# Mutating a nanobody against a DUF503 protein

The target is a DUF503 domain-containing protein from an Omnitrophica bacterium.

Target sequence: MFIGYLKVDIYIPYCHSLKEKRQIIARIKERLRNKFNVSVAEKPSDKWQRSELSFVCVNYTKSCLDEIMLKIEEYIRFHNDLHILDTQKEIL

Starting nanobody, numbered sequentially along the chain: QVQLVETGGGLVQAGGSLRLSCAASGSVSSINKVGWFRQAPGKEREFVATITRSGGSTYYADSVKGRFTISRDNGKNMVYLQMHSLKPEDTAIYYCAALYEDDADPGYFEIYWGQGTQVTVSS

Predicted structure:
């Protein structure tokens, strides 16, 4: 059994408030949780133009974890108003 | 169901230009974002550029900013990637991709992929 961990550091250039960031990020989290069997959390922060999301999933094959983490990254990159600054991937 | 077909790949010398085209067919009315991704041999598929359905918002990977331009023709369901100042590092299979998000089922989305078109940049 393997555990996949993905951390994504996001810049939101057109976000103007913490309320607006919460709405944007909540939508992303909801869709990803419904599409994939993952747990997701956002790091608490007062910076409304930045968001750090962490994803965790389990699988009996490493290739399935790699595929899920890649699909999560690709989904986020489709959002023109979200810029990925950094990613961290680990399989434990 | 959406089908995407890429054309326009080929062999070009470094510094040259190519224009890739992506034709979308099928249930295209629900597609709200289209993009280009690429995969070099032995590497993961990586983001290149995206454009919204309206064409009003674009975003580019840092490695291609200033050299590539994504655009679309709303009447023809076509998306283009104009590539200039090509480098050997741009050699990859280029995939057109489309994001479908269901407003009636907010947990549902799909990413549709084309078969890819090869771009080879010789030094």
């Amino acid at each position: 059994m393997f555990i996949g961990y993905l951390k994504v550091d996001i810049y939101i250039p057109y976000c103007h408030s913490l309320k607006e960031k919460r709405q944007i990020i909540a939508r992303i989290k909801e869709r990803l949780r419904n599409k994939f069997n993952v747990s997701v959390a956002e790091k608490p922060s007062d910076k409304w133009q930045r968001s750090e999301l962490s994803f965790v999933c389990v699988n009996y094959t490493k290739s399935c974890l790699d595929e899920i983490m890649l699909k999560i990254e690709e989904y986020i990159r489709f959002h023109n108003d979200l810029h990925i600054l950094d990613t961290q991937k680990e399989i434990l | 169901q959406v089908q995407l077909v890429e054309t326009g790949g080929g062999l070009v010398q470094a510094g040259g230009s190519l224009r890739l085209s992506c034709a979308a067919s099928g249930s295209v009315s629900s597609i709200n974002k289209v993009g280009w991704f690429r995969q070099a041999p032995g590497k993961e598929r990586e983001f290149v550029a995206t454009i919204t359905r309206s064409g009003g918002s674009t975003y580019y990977a840092d490695s291609v900013k200033g050299r590539f331009t994504i655009s679309r023709d709303n009447g023809k369901n076509m998306v283009y990637l104009q590539m200039h100042s090509l480098k050997p590092e741009d050699t990859a299979i280029y995939y057109c991709a489309a994001l479908y998000e269901d407003d009636a089922d907010p947990g549902y989305f799909e990413i549709y992929w084309g078969q890819g078109t090869q771009v080879t940049v010789s030094s």

All structures and outcomes here are computed, with each mutation's effect inferred from a predicted interface rather than measured.

Trial 1. The binder's CDR3 changes Ala97 to Tyr and Leu99 to Val. Both original residues rest against the target's Phe78, and Leu99 also meets its Tyr75. Should the binder carry this pair, its predicted affinity will fall sharply. No reliable pose emerges, and the starting sequence remains the working design. A tyrosine may be too bulky for the space alanine fills beside Phe78.

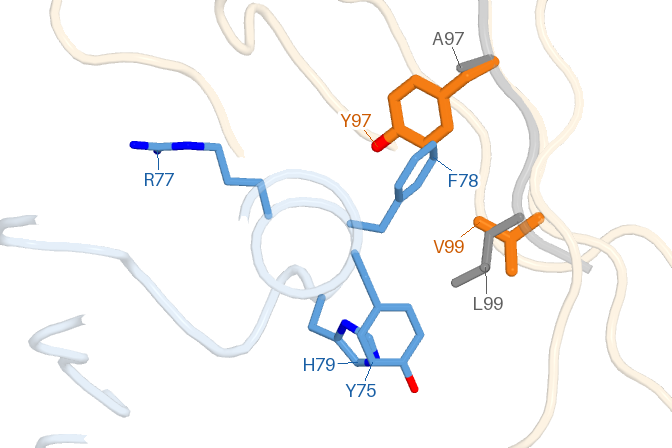
Ala97 to Tyr and Leu99 to Val near the target's Tyr75 and Phe78, overlaid on the earlier pose, with old side chains gray, new ones orange and target residues blue. Throughout, dashed lines are the polar contacts of just the one model drawn; some don't hold up in repeat predictions, and the text doesn't count them.

Trial 2. Ile51 goes to Leu and Phe109 to Leu. Ile51 only grazes the target's Asn80, while Phe109 lies against its Arg31, Leu32, Lys35 and Tyr75. Predicted affinity after these mutations stands below that of the working design. The binder has no trustworthy placement, perhaps because leucine covers that broad patch less well than a flat ring.

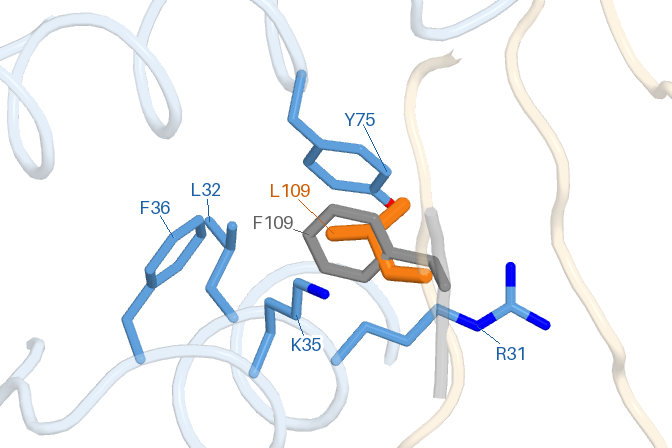
Phe109 to Leu, with the target's Arg31, Leu32, Lys35 and Tyr75.

Trial 3. The mutations are Val34 to Ile, Ala98 to Gly, Phe109 to Ile and Ile111 to Lys. Val34 and Ala98 brush the target's Phe78, Phe109 covers the patch around its Tyr75, and Ile111 sits against its Glu74 and Phe78. Here modelled binding suffers badly. The pose is uncertain, but burying a lysine's charge beside Phe78 could be costly, even with Glu74 nearby.

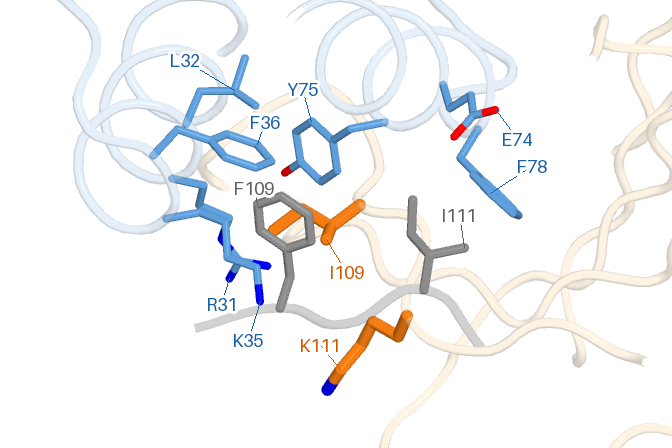
Phe109 to Ile and Ile111 to Lys, overlaid on the earlier pose near the target's Glu74, Tyr75 and Phe78.

Trial 4. Tyr59, which leans on the target's Asn80 and His83, becomes Val. With it come Leu99 to Pro, Phe109 to Leu and Ile111 to Asp, all at positions touching the target's Tyr75 or Phe78. The likely effect is that binding gets much weaker. No dependable complex forms in the prediction. Aspartate may be repelled by the target's Glu74, though no single mutation can take the blame.

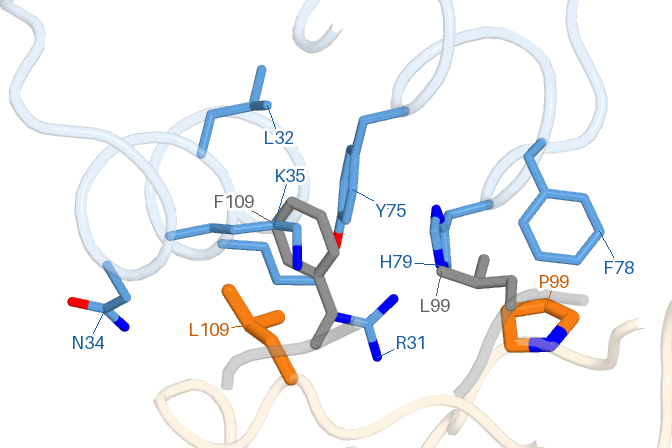
Phe109 to Leu and Leu99 to Pro, with the target's Arg31, Tyr75 and Phe78.

Trial 5. This trial combines Gly35 to Lys, Tyr59 to Gly, Asp102 to His and Phe109 to Tyr. Gly35 skims the target's Phe78 and Asp102 its Arg31, while Tyr59 and Phe109 lay their rings on its His83 and Tyr75, respectively. In this variant, predicted recognition of the target is far poorer, with no settled pose. Position 109 stays aromatic, but lysine at 35 could crowd Phe78, and glycine at 59 removes a packing surface.

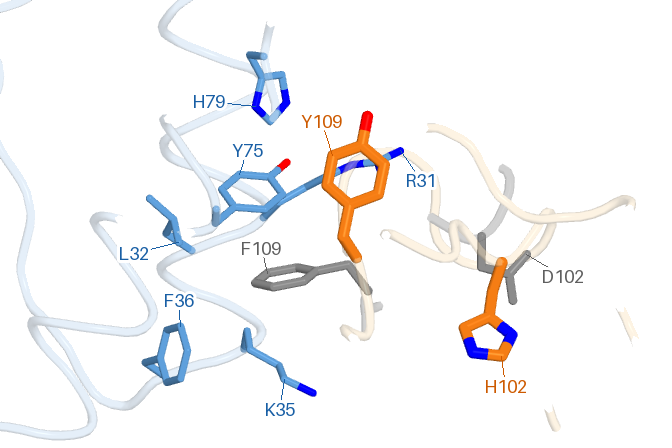
Phe109 to Tyr and Asp102 to His, overlaid on the earlier pose near the target's Arg31, Lys35 and Tyr75.

Trial 6. Ile51, at the fringe of the target's Asn80, goes to Thr, and Ala97, against the target's Phe78, goes to Trp. Should the binder carry both, its affinity is expected to drop steeply. Its placement is again unreliable. As with tyrosine, a large ring at 97 probably takes up room that Phe78 needs.

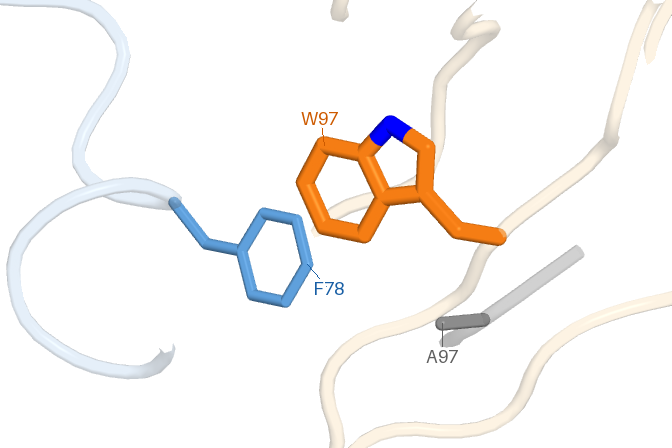
Ala97 to Trp beside the target's Phe78.

Trial 7. The mutations are Ser57 to Met, Tyr59 to Ser, Glu101 to Trp and Pro106 to Gln. Ser57 and Tyr59 lie by the target's Asn80. Glu101 forms a salt bridge with the target's Arg31 and a hydrogen bond with its Tyr75, and Pro106 makes a backbone hydrogen bond to Arg31. Computed affinity stands below that of the working design. Met57 now reaches the target's Pro13, Asp81, Leu82 and His83, and Ser59 hydrogen-bonds to His83. However, Trp101 merely rests on Arg31 and Gln106 loses contact, so the lost polar bonds may outweigh the gains.

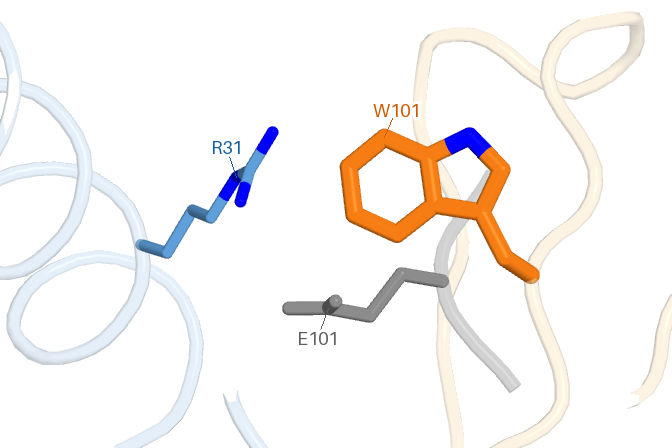
Glu101 to Trp beside the target's Arg31, with the old binder overlaid on the new pose.

Trial 8. Lys33, which lies on the target's Phe78 and His79, becomes Gln. Glu101 to Gln, Pro106 to Arg and Phe109 to Val alter three residues that engage the target's Arg31. With this set, predicted binding suffers heavily. No credible pose appears. Neutral glutamine cannot keep the Arg31 salt bridge and valine offers less surface than phenylalanine, and either could contribute.

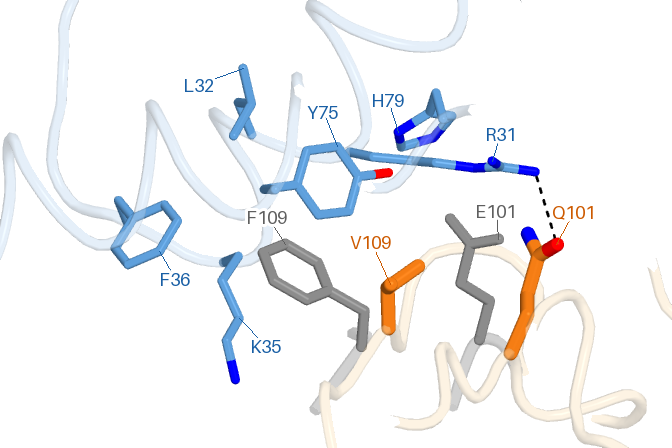
Phe109 to Val and Glu101 to Gln, with the target's Arg31, Lys35 and Tyr75.

Trial 9. Arg53 goes to Ile, Ser54 to Arg, Tyr100 to Arg and Pro106 to Arg. Only Pro106 has a lasting contact, its backbone bond to the target's Arg31. The likely effect is that binding gets neither stronger nor weaker, so the working design is unchanged. Arg106 keeps that bond and adds a salt bridge to the target's Glu30, while the other three stay clear. An exposed salt bridge may be worth little, since water competes for both charges.

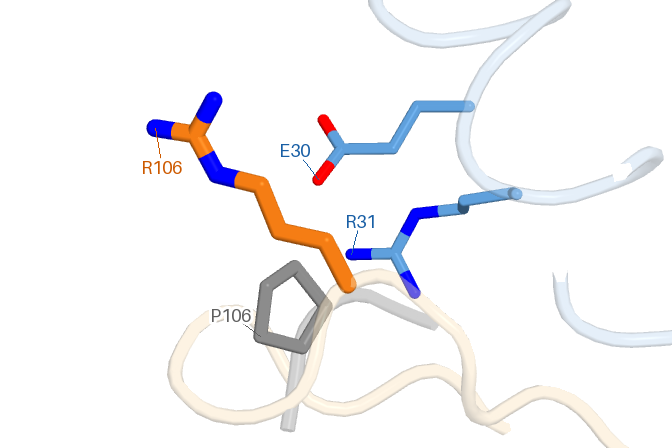
Pro106 to Arg, with the target's Glu30 and Arg31.

Trial 10. The binder takes Thr50 to Val, Ala97 to His, Phe109 to His and Ile111 to Ser. Thr50 hydrogen-bonds to the target's Asn80. It also touches the target's Phe78, as do Ala97 and Ile111, while Phe109 meets its Tyr75. Modelled recognition of the target is much poorer, and the pose is unresolved. Making the surface around those two target rings more polar is a plausible cause, as is added bulk at 97.

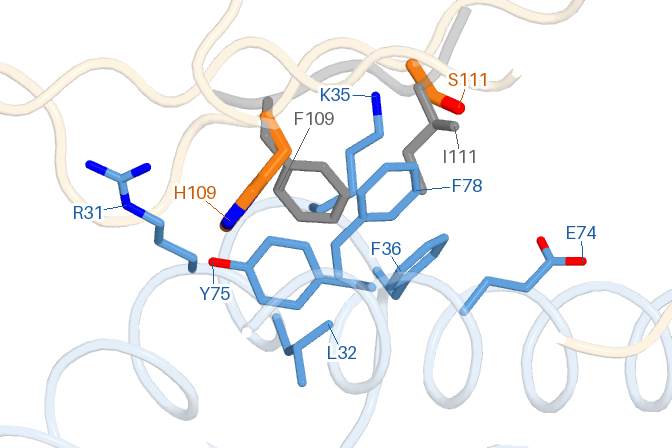
Phe109 to His and Ile111 to Ser, overlaid on the earlier pose near the target's Glu74, Tyr75 and Phe78.

Trial 11. Thr52 to Glu and Gly55 to Ser in CDR2 accompany Asp103 to Pro and Ala104 to Asp in CDR3. Thr52 just reaches the target's Asn80 and Asp103 its Arg31, and the others have no stable contact. Should the binder carry all four, its predicted affinity will rise, and this becomes the working design. Glu52 still only grazes Asn80 and the rest make no lasting contact, so the contacts do not explain the gain. Replacing a glycine and adding a proline might stiffen the loops.

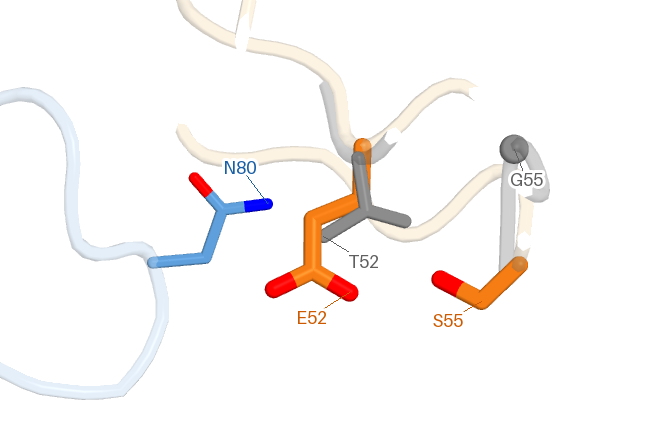
Thr52 to Glu and Gly55 to Ser, with the target's Asn80.

Trial 12. Thr50 and Phe109 each become Ile. In the working design, Thr50 lightly touches the target's Arg77, Phe78 and Asn80, and Phe109 spans its Arg31, Leu32, Lys35, Phe36 and Tyr75. Predicted affinity afterward stands far below that of the working design. Ile50 settles against Phe78 and Asn80, but Ile109 no longer reaches Leu32 or Phe36. Losing that hydrophobic contact may matter, although Ile50 could share responsibility.

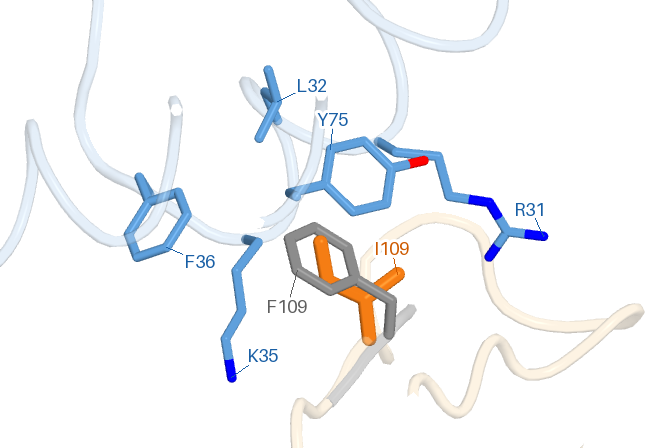
Phe109 to Ile among the target's Arg31, Leu32, Lys35, Phe36 and Tyr75.

Trial 13. Ser54, which makes no regular contact, goes to Arg, and Leu99, against the target's Tyr75 and Phe78, goes to Pro. With this pair, computed binding improves, and both join the working design. Pro99 keeps Phe78 but leaves Tyr75, and Arg54 brushes the target's Asn80. The binder's Asn32 gains a hydrogen bond to Asn80 and its Lys33 one to the target's Arg77 backbone, while Ser57 and Tyr59 let go of Asn80. Proline may help shape CDR3, which suggests that its companions were the trouble in trial 4.

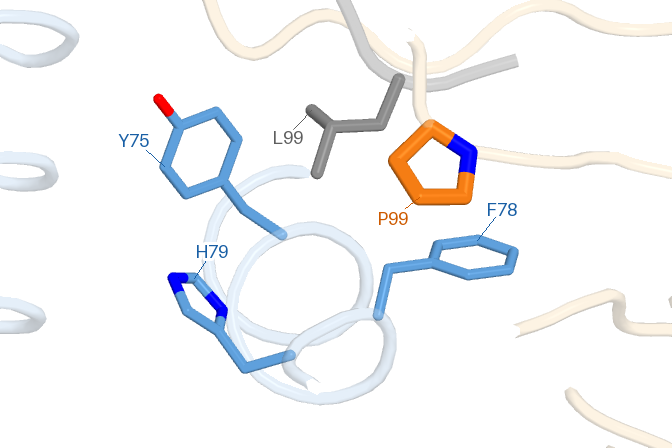
Leu99 to Pro, with the target's Tyr75, Phe78 and His79.

Trial 14. The mutations are Gly35 to Val, Pro99 to Trp, Glu110 to Trp and Ile111 to Tyr. Gly35, Pro99 and Ile111 border the target's Phe78, and Glu110 forms a salt bridge with its Lys35. The expected effect is that binding gets far weaker. No convincing pose is found. Larger side chains probably overfill the space around Phe78, and tryptophan cannot supply Glu110's charge.

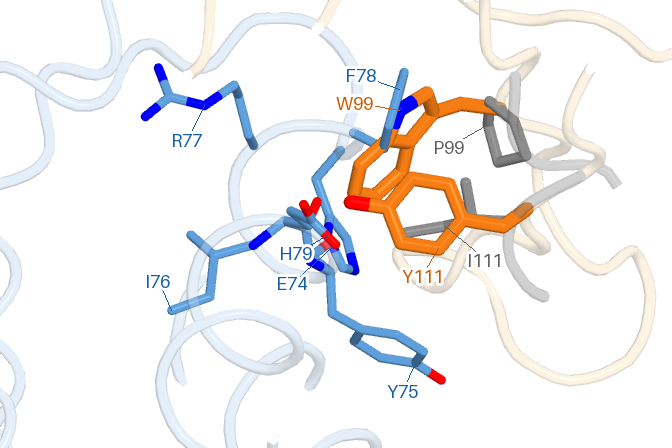
Ile111 to Tyr and Pro99 to Trp, overlaid on the earlier pose near the target's Glu74, Tyr75 and Phe78.

Trial 15. Arg53 becomes Trp and Tyr100 becomes Ser, and neither original residue holds on to the target. In this variant, predicted recognition is better, and the pair is carried into the working design. The new side chains also stay off the target. Nearby, however, the binder's Asp102 gains a hydrogen bond to the target's Asn80, and Pro103 meets the target's His79 and makes a backbone bond to its Arg31. The benefit seems indirect, perhaps through a rearranged CDR3.

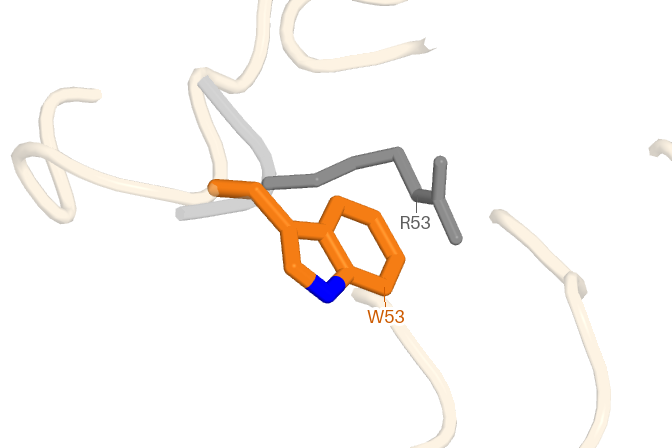
Arg53 to Trp, with no target residue close enough to draw.

Trial 16. This trial makes Asn32 to Gln, Lys33 to Gly, Glu52 to Ser and Tyr108 to Asp. Asn32 hydrogen-bonds to the target's Asn80, and Lys33 to the backbone of its Arg77, His79 and Leu82. Glu52 bonds to the backbone of the target's Asp81, close to that residue's negative charge, and Tyr108 lies on the target's Arg31 and Asn34. Should the binder carry these mutations, its modelled affinity will fall a long way. Gln32 and Asp108 lose contact, and Gly33 only skims Phe78. Ser52 hydrogen-bonds to Asp81 without the repulsion, but that apparently cannot offset the losses.

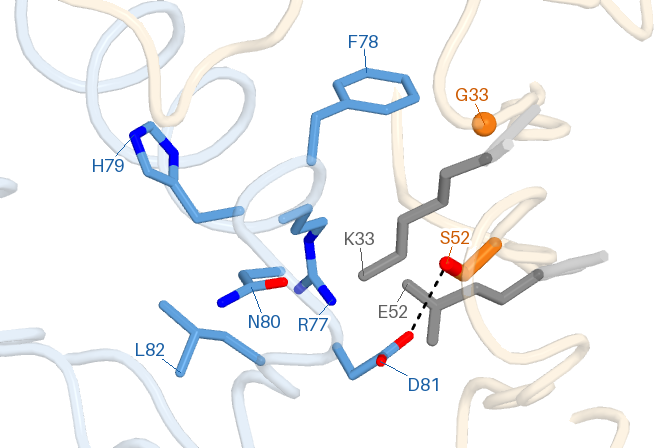
Lys33 to Gly and Glu52 to Ser, with the target's stretch from Arg77 to Leu82.

Trial 17. Asp105, which makes a backbone hydrogen bond to the target's Arg31, goes to Gly. Ile111, against the target's Glu74, Tyr75 and Phe78, goes to Ala. Predicted affinity stands well below that of the working design. The pose shifts, Gly105 loses contact and Ala111 scarcely reaches Phe78. Alanine probably leaves a gap, and glycine may loosen the loop.

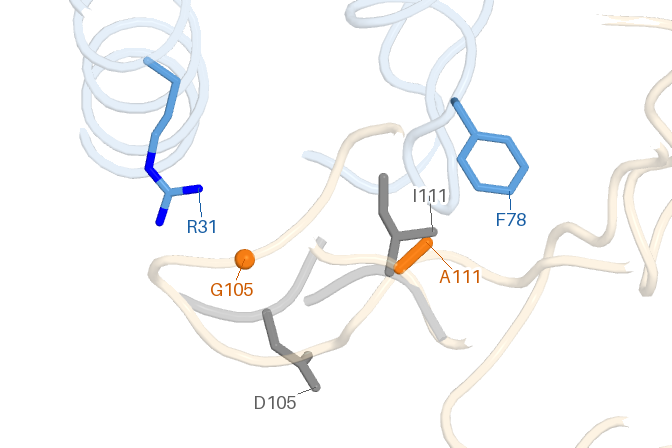
Ile111 to Ala and Asp105 to Gly near the target's Arg31 and Phe78, with the old binder overlaid on the new pose.

The best design overall comes from trial 15, with a confidently modelled interface and far better predicted binding than the start. It carries Thr52 to Glu, Arg53 to Trp, Ser54 to Arg, Gly55 to Ser, Leu99 to Pro, Tyr100 to Ser, Asp103 to Pro and Ala104 to Asp.

Final sequence: QVQLVETGGGLVQAGGSLRLSCAASGSVSSINKVGWFRQAPGKEREFVATIEWRSGSTYYADSVKGRFTISRDNGKNMVYLQMHSLKPEDTAIYYCAAPSEDPDDPGYFEIYWGQGTQVTVSS

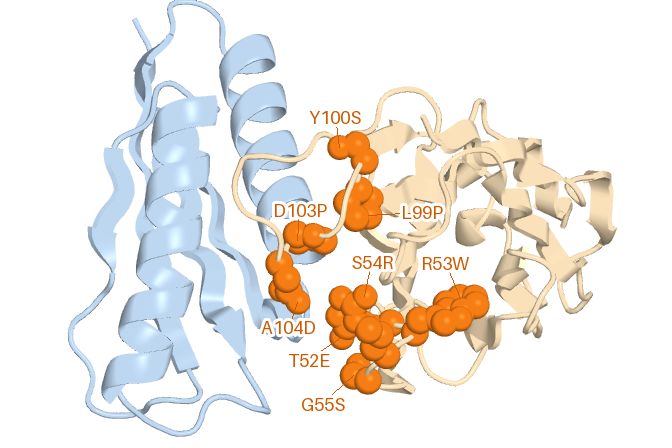
The whole final complex, with the target pale blue, the binder pale orange and the side chains that differ from the start as orange spheres.

The predictions favor a close hydrophobic fit around the target's Tyr75 and Phe78. On the binder, that means a small Ala97, a compact Pro99, an aromatic Phe109 and a medium-sized Ile111, backed by framework Phe37, Phe47 and Trp113. Every variant that replaced Ala97, Phe109 or Ile111 fared worse, though always alongside other mutations.

Around that core, they favor polar partners. The binder's Lys33 bonds to the target's backbone near Phe78, its Asn32, Asp102 and Asp104 to the target's Asn80, and its CDR3 backbone to the target's Arg31. Binder residues Glu44, Arg45 and Glu110 pair with the target's Lys89, Glu74 and Lys35, respectively.

The predicted gains come mostly from loop positions with little direct contact at the time they changed. The mutations to avoid are those that add bulk at 35 or 97, shrink Lys33 or Phe109, or make Ile111 charged, smaller or bulkier.